# Mutating a minibinder against an HTH hxlR-type domain-containing protein

The target is an HTH hxlR-type domain-containing protein from Actinomycetes.

Target sequence: MPLRTSWSEDNCPIARAADVLGDPWSLLVLREVFMGNNRFDGMKKELRVADNVLSERLRRLGGAGLLIAEPYSAGNRPRKEYVLTGAGTDALPVLHALTVWAQKHTESPSGKSLRIICTTCGTESASGAWCRICGAELTAATTAWNHPKSTENLIQLATAGTPKVQRLTSECMT

Starting binder sequence: NYNGAEFEGLSDAERFQVISERQEADLAKLSYEELEERLAWYKALAKAYPNSEIVQAGIRLAKKQMEKLAQ

The two are predicted to dock like this:
Amino acid sequence: MPLRTSWSEDNCPIARAADVLGDPWSLLVLREVFMGNNRFDGMKKELRVADNVLSERLRRLGGAGLLIAEPYSAGNRPRKEYVLTGAGTDALPVLHALTVWAQKHTESPSGKSLRIICTTCGTESASGAWCRICGAELTAATTAWNHPKSTENLIQLATAGTPKVQRLTSECMT
Amino acid sequence: NYNGAEFEGLSDAERFQVISERQEADLAKLSYEELEERLAWYKALAKAYPNSEIVQAGIRLAKKQMEKLAQ
């Protein structure tokens, strides 16, 4: 039997989601864009991925309606930056479910984990879906990430239509 | 929203009071080192959201608990 090359017309929604999100590069690209690393060269550097692989993943995510490529000026070469759509930001719960699963079932080499912080009340969410203190649903607008390498840096996530993020630190208050 | 059902029928002031009580109970479970981290997060959020009463209450409550543990 020939190998199956597409799940986009399957009746199972898990199969259709896997067709869009079911590879490491697509998920990791979305992670980078949520953190504000939304230009080709920055993503290539962080992911250590070949140009053609990254290019194809960005094209696929754009074709599926999760990212919009927008021109930006960078010297003499045409450059693109990638911005989340509403459908793109709706992938945040998928990334959070992966994080929660991996925290239980995989080992971190550093012993540190990605921590999901409610920006409304500053409390870490164990589920990644809602804040147990204030009852808020966690969306890109109400979530910050604490990166595994730094416990004092919060990254307020990118939202639909806006590529800018803030790194949040208390250092200027000491 | 299912996680917000417990706040149905509450005024903004009543909701704030419930959240503040939960913040205080949560902070009371933390070690001094964990409180230092939480305070740093609250201070960072206060810069981004200077008008957030919930975040300001978090700063105040975290400092109060740290003082209690330092005695």

None of these binders has been made or assayed; all structures and effects on binding are computed predictions.

## Candidate 1: F7D + K43R + Y49M + A62V

The starting binder is the first reference, the design against which a candidate is judged. Its loop residue F7 rests on target C134, K43 in helix 2 meets target S170, and loop residue Y49 touches target T119 while hydrogen bonding to target Q156. A62 in helix 3 has no stable contact.

Mutating all four is predicted to be damaging. M49 still touches target T119, but the other contacts of these positions vanish. Those losses probably outweigh a new contact between binder Y2 and target G135.

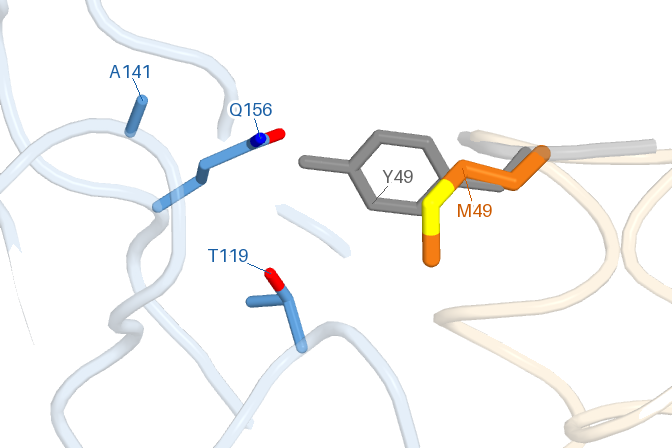
Y49M, with the old side chain in gray, the new one in orange, and target T119, A141 and Q156 in blue. Throughout, dashed lines are the polar contacts of just the one model drawn; some don't hold up in repeat predictions, and the text doesn't count them.

## Candidate 2: R22Y + A40H + K43Y + V55N

R22 in helix 1 lies against target I133 and hydrogen bonds to its backbone. In helix 2, K43 contacts target S170 and A40 grazes it, while V55 in helix 3 brushes target T119 and T120.

The modelled interface deteriorates sharply, and the binder cannot be placed reliably. Losing the arginine's hydrogen bond may contribute, but the four effects cannot be separated.

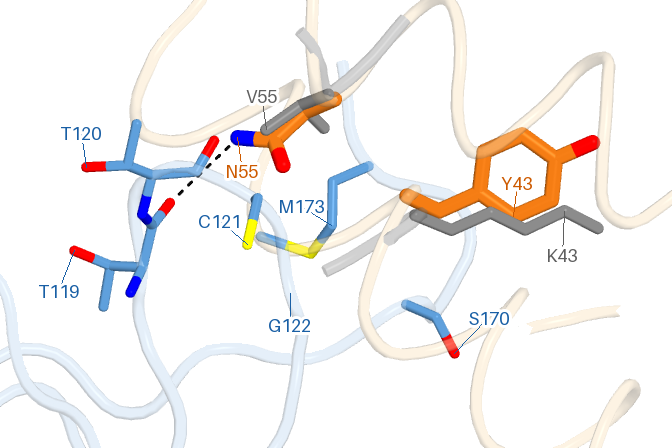
V55N and K43Y with target T119, T120, C121 and S170.

## Candidate 3: G4R

G4, in the binder's opening loop, only skims target G135. Arginine is predicted to be tolerated, with no clear gain, so the reference keeps glycine. R4 makes fuller contact with target G135, which apparently adds little.

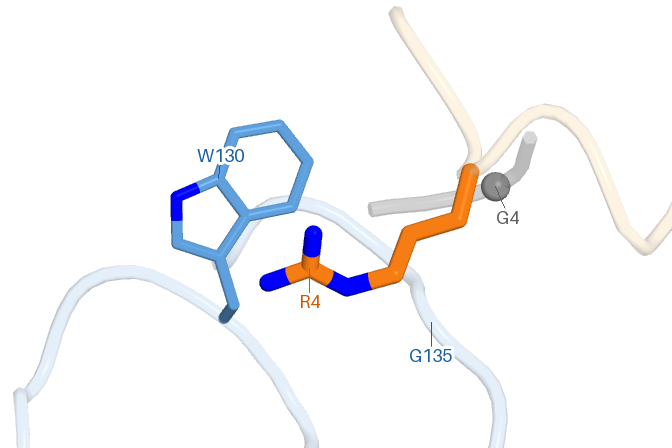
G4R beside target W130 and G135.

## Candidate 4: K43V

Here the helix 2 lysine that leans on target S170 is mutated alone. The change is computed to be neutral and is not retained. V43 has no lasting contact with the target, suggesting that this interaction is dispensable and that its loss does not explain candidate 1.

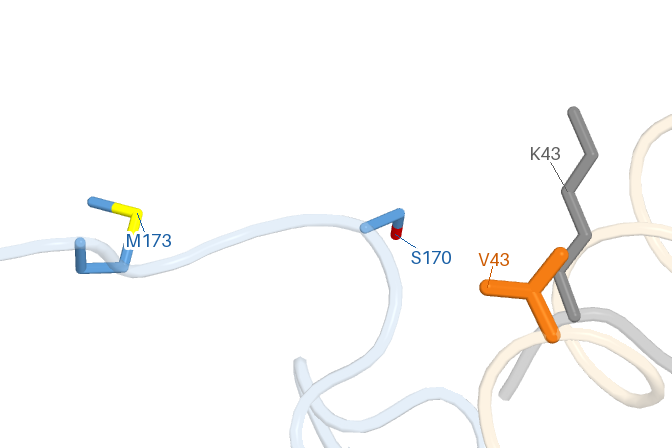
K43V near target S170 and M173.

## Candidate 5: E37L

E37 in helix 2 forms a salt bridge with target R115. Replacing it with leucine is expected to enhance affinity, and this candidate becomes the reference.

L37 settles against target T151 and E152, while binder E34 takes over the bridge to target R115. Binder Y49 loses its contact with target T119. The likely benefit is that leucine adds packing and removes a negative charge near target E152, while a neighbor preserves the charge pairing.

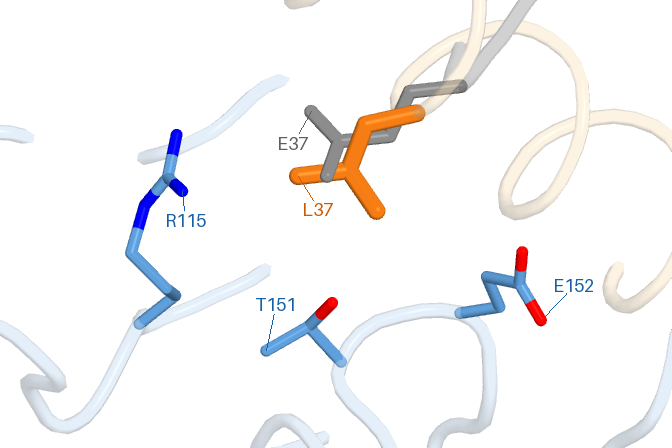
E37L with target R115, T151 and E152.

## Candidate 6: R15W + D26E

Both positions lie in helix 1. In the current reference, R15 has no persistent target contact, and D26 forms a salt bridge with target R132.

The pair is computed to be strongly unfavorable, and no dependable binding arrangement emerges. Because glutamate preserves the negative charge, the bulky tryptophan is the more natural suspect, although neither mutation is examined alone.

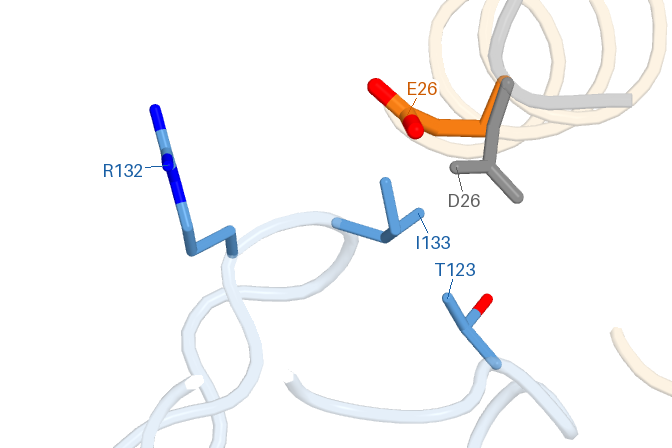
D26E with target T123, R132 and I133.

## Candidate 7: G4P + F7E + I19Y + D26S

In the opening loop, G4 grazes target G135 and F7 contacts target C134. In helix 1, I19 also contacts that cysteine, and D26 pairs with target R132.

These mutations are expected to reduce affinity greatly. Y19 touches target I133 and C134 and hydrogen bonds to the latter's backbone, but P4, E7 and S26 all lack stable contacts. Giving up both aromatic packing and a salt bridge plausibly costs more than tyrosine returns.

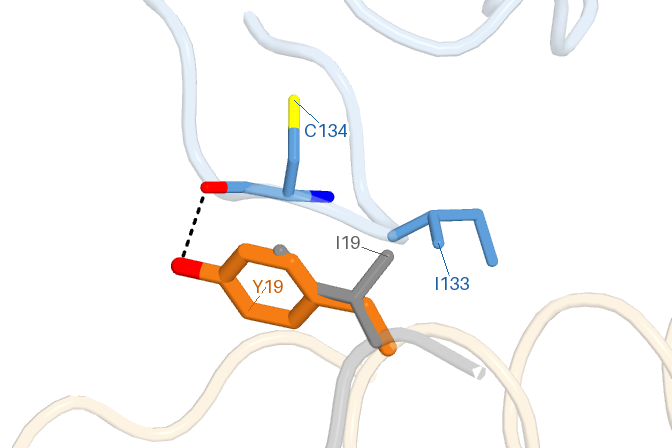
I19Y beside target I133 and C134.

## Candidate 8: R15K + L45N

R15 in helix 1 has no regular partner, whereas L45 in helix 2 nestles against target T119 and L154.

The combination is predicted to be severely damaging, leaving the binder's placement uncertain. L45N is the likelier cause, since R15K keeps its charge while asparagine puts a polar amide where leucine supplied nonpolar packing. Burying an amide without hydrogen bond partners is generally costly.

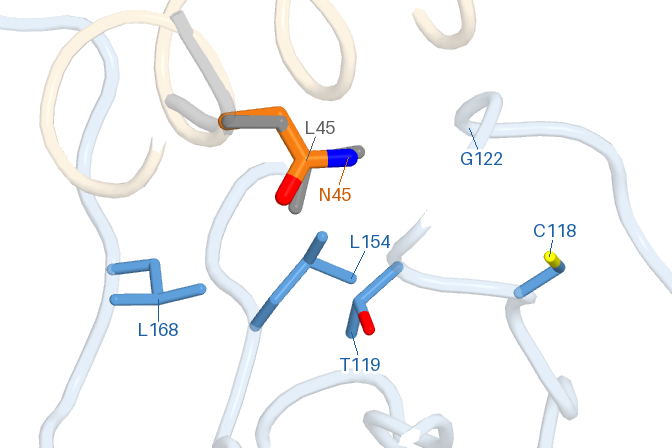
L45N, overlaid on the reference's pose, with target C118, T119, G122, L154 and L168.

## Candidate 9: G4R + D26E + Y42W + Y49Q

Loop residue G4 lightly touches target G135, and D26 in helix 1 pairs with target R132. Y42 in helix 2 lies over target G122, and loop residue Y49 hydrogen bonds to target Q156.

The modelled interface improves, and all four mutations join E37L in the reference. W42 keeps the contact with target G122 and hydrogen bonds to the backbone of target C121, while Q49 bonds to the backbone of target T119. E26 maintains the salt bridge, and R4 has no stable contact. Binder Q23 now bonds to the backbone of target C121 and touches target I133, although binder R38 approaches the similarly charged target R115.

The new backbone hydrogen bonds may explain the gain, but no single mutation can be credited. The presence of D26E here strengthens the suspicion of R15W in candidate 6.

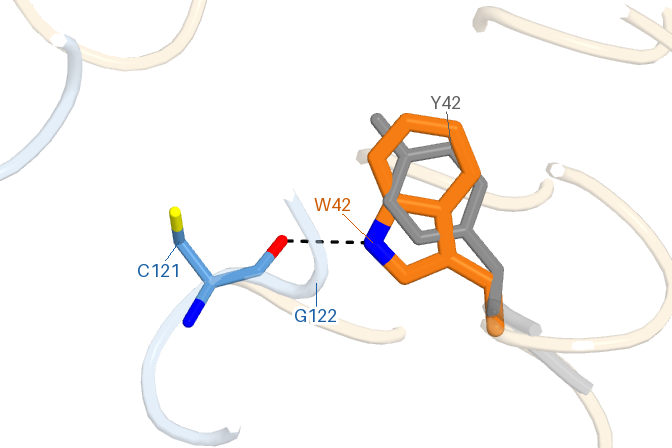
Y42W with target C121 and G122.

## Candidate 10: L37F + A48H

Within helix 2, L37 rests on target E152, and A48 just reaches target Q166 and L168. Enlarging both is computed to be highly unfavorable.

H48 contacts both of its neighbors and hydrogen bonds to target Q166, but F37 merely brushes target T151. Binder W41 loses its hydrogen bond to the backbone of target T151 and its packing on target E152, and binder K43 leaves target S170. The larger side chains may shift the helix, gaining locally at the expense of established contacts.

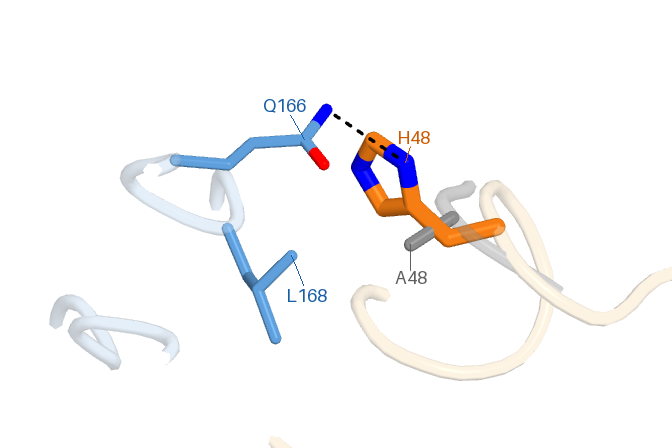
A48H beside target Q166 and L168.

## Candidate 11: L37D + R38K

L37 contacts target E152, and its helix 2 neighbor R38 sits near the positive charge of target R115. A large reduction in affinity is expected from this pair.

K38 gains a salt bridge to target E124 but remains near target R115, and D37 finds no partner. Binder E34 loses its salt bridge, while binder W41 trades its contacts with target T151 and E152 for one with target N146. Aspartate may be repelled by target E152, consistent with the preference for leucine over glutamate at this position.

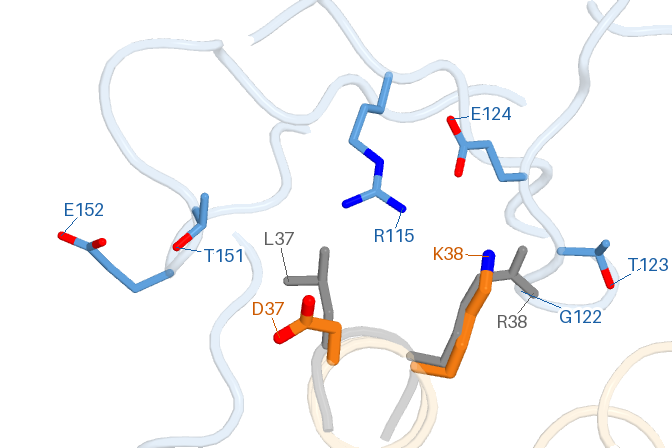
R38K and L37D with target R115, E124, T151 and E152.

## Candidate 12: Q23M + E26F

In helix 1, Q23 hydrogen bonds to the backbone of target C121 and touches target I133, while E26 pairs with target R132.

The modelled interface deteriorates. M23 lies against target C121 without the hydrogen bond, F26 makes no lasting contact, and binder W42 gains contact with target T123. The lost salt bridge is a plausible cause, though this candidate cannot separate it from the change at position 23.

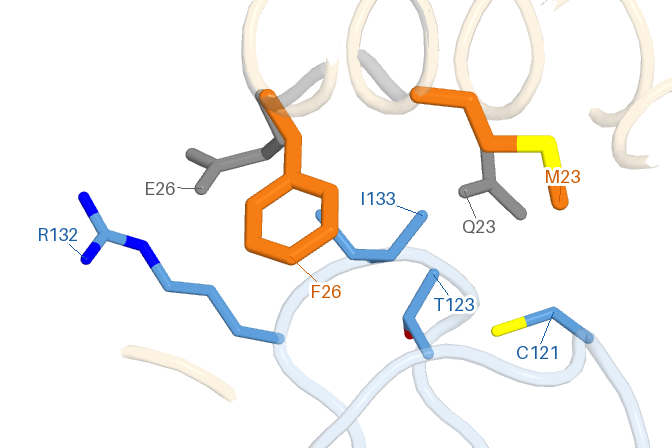
Q23M and E26F with target C121, T123, R132 and I133.

## Candidate 13: A44E

A44 in helix 2 fits against target L168 and T169. Glutamate here is predicted to be damaging.

E44 touches target N153 and L168 and hydrogen bonds to the backbone of target L154, and binder W41 reaches target N146. However, binder L37 and W41 both lose target E152, and binder K43 loses target S170. Alanine's small size probably lets the helix sit in a position that glutamate disturbs.

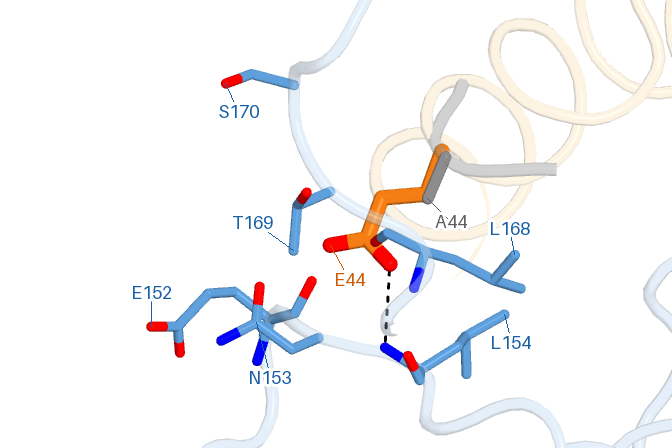
A44E among target E152, N153, L154, L168, T169 and S170.

## Candidate 14: R22L + R38L + A40T + K47Q

R22 in helix 1 hydrogen bonds to the backbones of target R132 and I133 and leans on the latter. In helix 2, R38 lies near target R115, A40 skims target E152 and S170, and K47 bonds to the backbone of target E171.

The set is computed to be very unfavorable, with no well-defined complex. Removing two side chains that bond to the target backbone may outweigh any relief of repulsion at position 38.

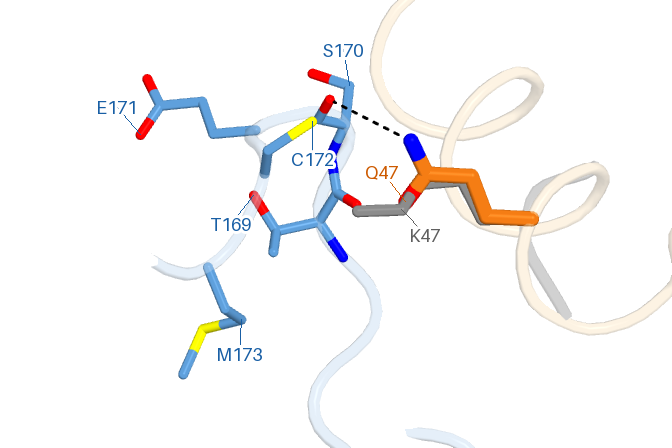
K47Q near target T169, S170, E171, C172 and M173.

## Candidate 15: R22W

This mutation alone replaces the helix 1 arginine that bonds to the backbones of target R132 and I133. It is expected to reduce affinity.

W22 still packs against target I133, but the hydrogen bonds disappear, and binder I19 loses target C134. Bulk evidently does not substitute for arginine's flexible reach and hydrogen bond donors, a reading that also fits candidates 2 and 14.

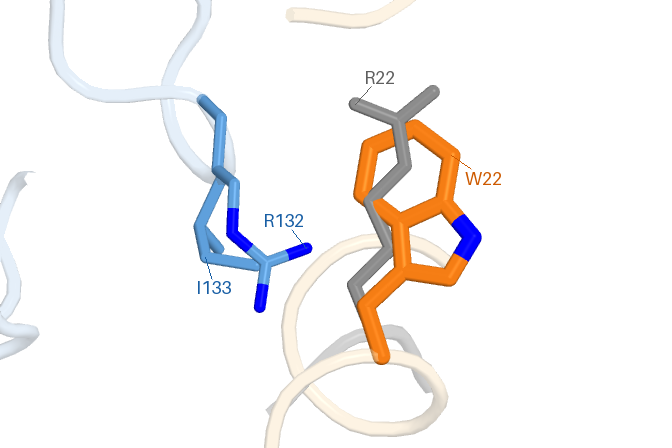
R22W beside target R132 and I133.

## Candidate 16: Q23R + E34D + L37G + A44V

Q23 in helix 1 contacts target C121 and I133. Along helix 2, E34 pairs with target R115, L37 meets target E152, and A44 touches target L168 and T169.

Together the mutations are predicted to be highly damaging, and the binder has no trustworthy placement. Glycine removes packing and can destabilize a helix, aspartate shortens the reach of a charge, and valine may crowd the alanine site. Which matters most is unresolved.

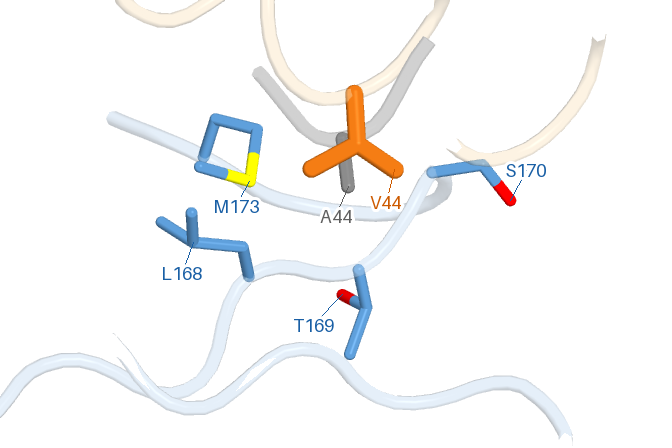
A44V with target L168, T169, S170 and M173.

## Candidate 17: Q23M + V55L

Q23 in helix 1 bonds to the backbone of target C121 and touches target I133. V55 in helix 3 makes only glancing contact with target T119 and T120.

This pair is predicted to be advantageous, and both mutations enter the reference. M23 and L55 each pack against target C121, and binder W42 adds contact with target T123. Nonpolar packing around the cysteine probably compensates for the lost hydrogen bond. Q23M also appears in candidate 12, which points toward E26F as the liability there but does not show that methionine helps by itself.

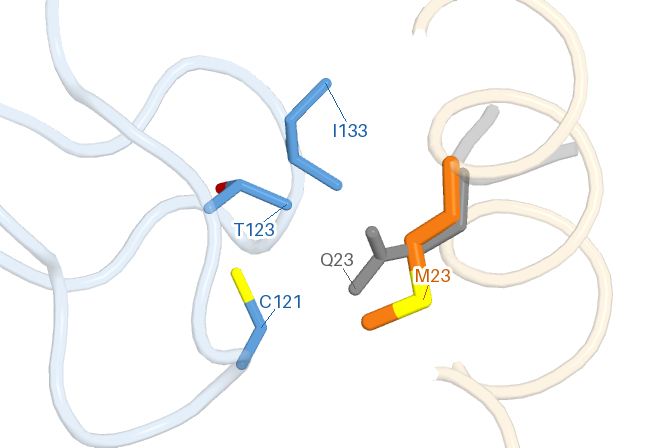
Q23M with target C121, T123 and I133.

## The resulting design: G4R + Q23M + D26E + E37L + Y42W + Y49Q + V55L

Candidate 17 is the best design overall, carrying forward the mutations of candidates 5 and 9. It is computed to be far more favorable than the starting binder, and its interface is predicted with confidence.

Final sequence: NYNRAEFEGLSDAERFQVISERMEAELAKLSYEELELRLAWWKALAKAQPNSEILQAGIRLAKKQMEKLAQ

In this model, binder R4 touches target W130 and forms a salt bridge with target E137, although G4R alone is predicted to be neutral. Binder R38 pairs with target E124, and binder R15 hydrogen bonds to the backbone of target C134, as it does in the starting design.

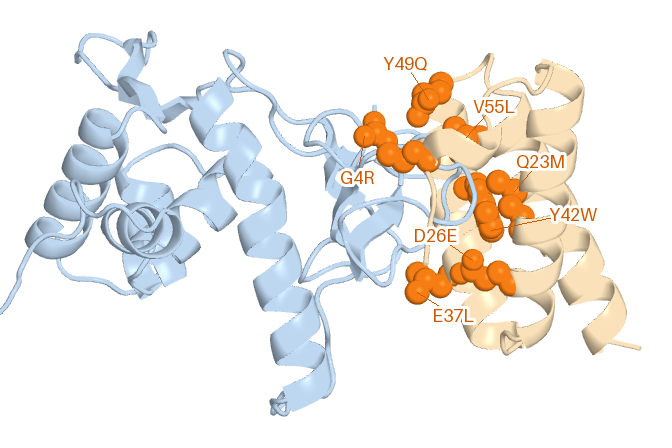
The whole final complex, with the target in pale blue, the binder in pale orange, and side chains that differ from the start as orange spheres.

## What this target wants from a binder

Along binder helix 2, the predictions favor closely fitted, mostly nonpolar side chains. These are leucine at 37 against target E152, a small alanine at 44 against target L168 and T169, and leucine at 45 against target T119 and L154. Binder W41 spans target R115, I117, E152 and L154. It is never mutated, but disturbed W41 contacts repeatedly accompany poorer predictions. Binder E34 supplies the partner for target R115, while position 43 tolerates valine.

In helix 1, the predictions favor arginine at 22 to bond with the target backbone and an acidic residue at 26 to pair with target R132. Nearby, nonpolar binder F7 and I19 cover target C134. Binder M23, I54 and L55 gather around target C121, while binder W42 and Q49 bond to the backbones of target C121 and T119, respectively. The mutations in this last group are supported only in combination.

The predictions argue against acidic residues at 37 or 44 and against replacing R22. Combinations that put phenylalanine or glycine at 37, asparagine at 45, tryptophan at 15 or an uncharged residue at 26 also fare poorly. Throughout, a new local contact is worth judging by what the rest of the interface gives up for it.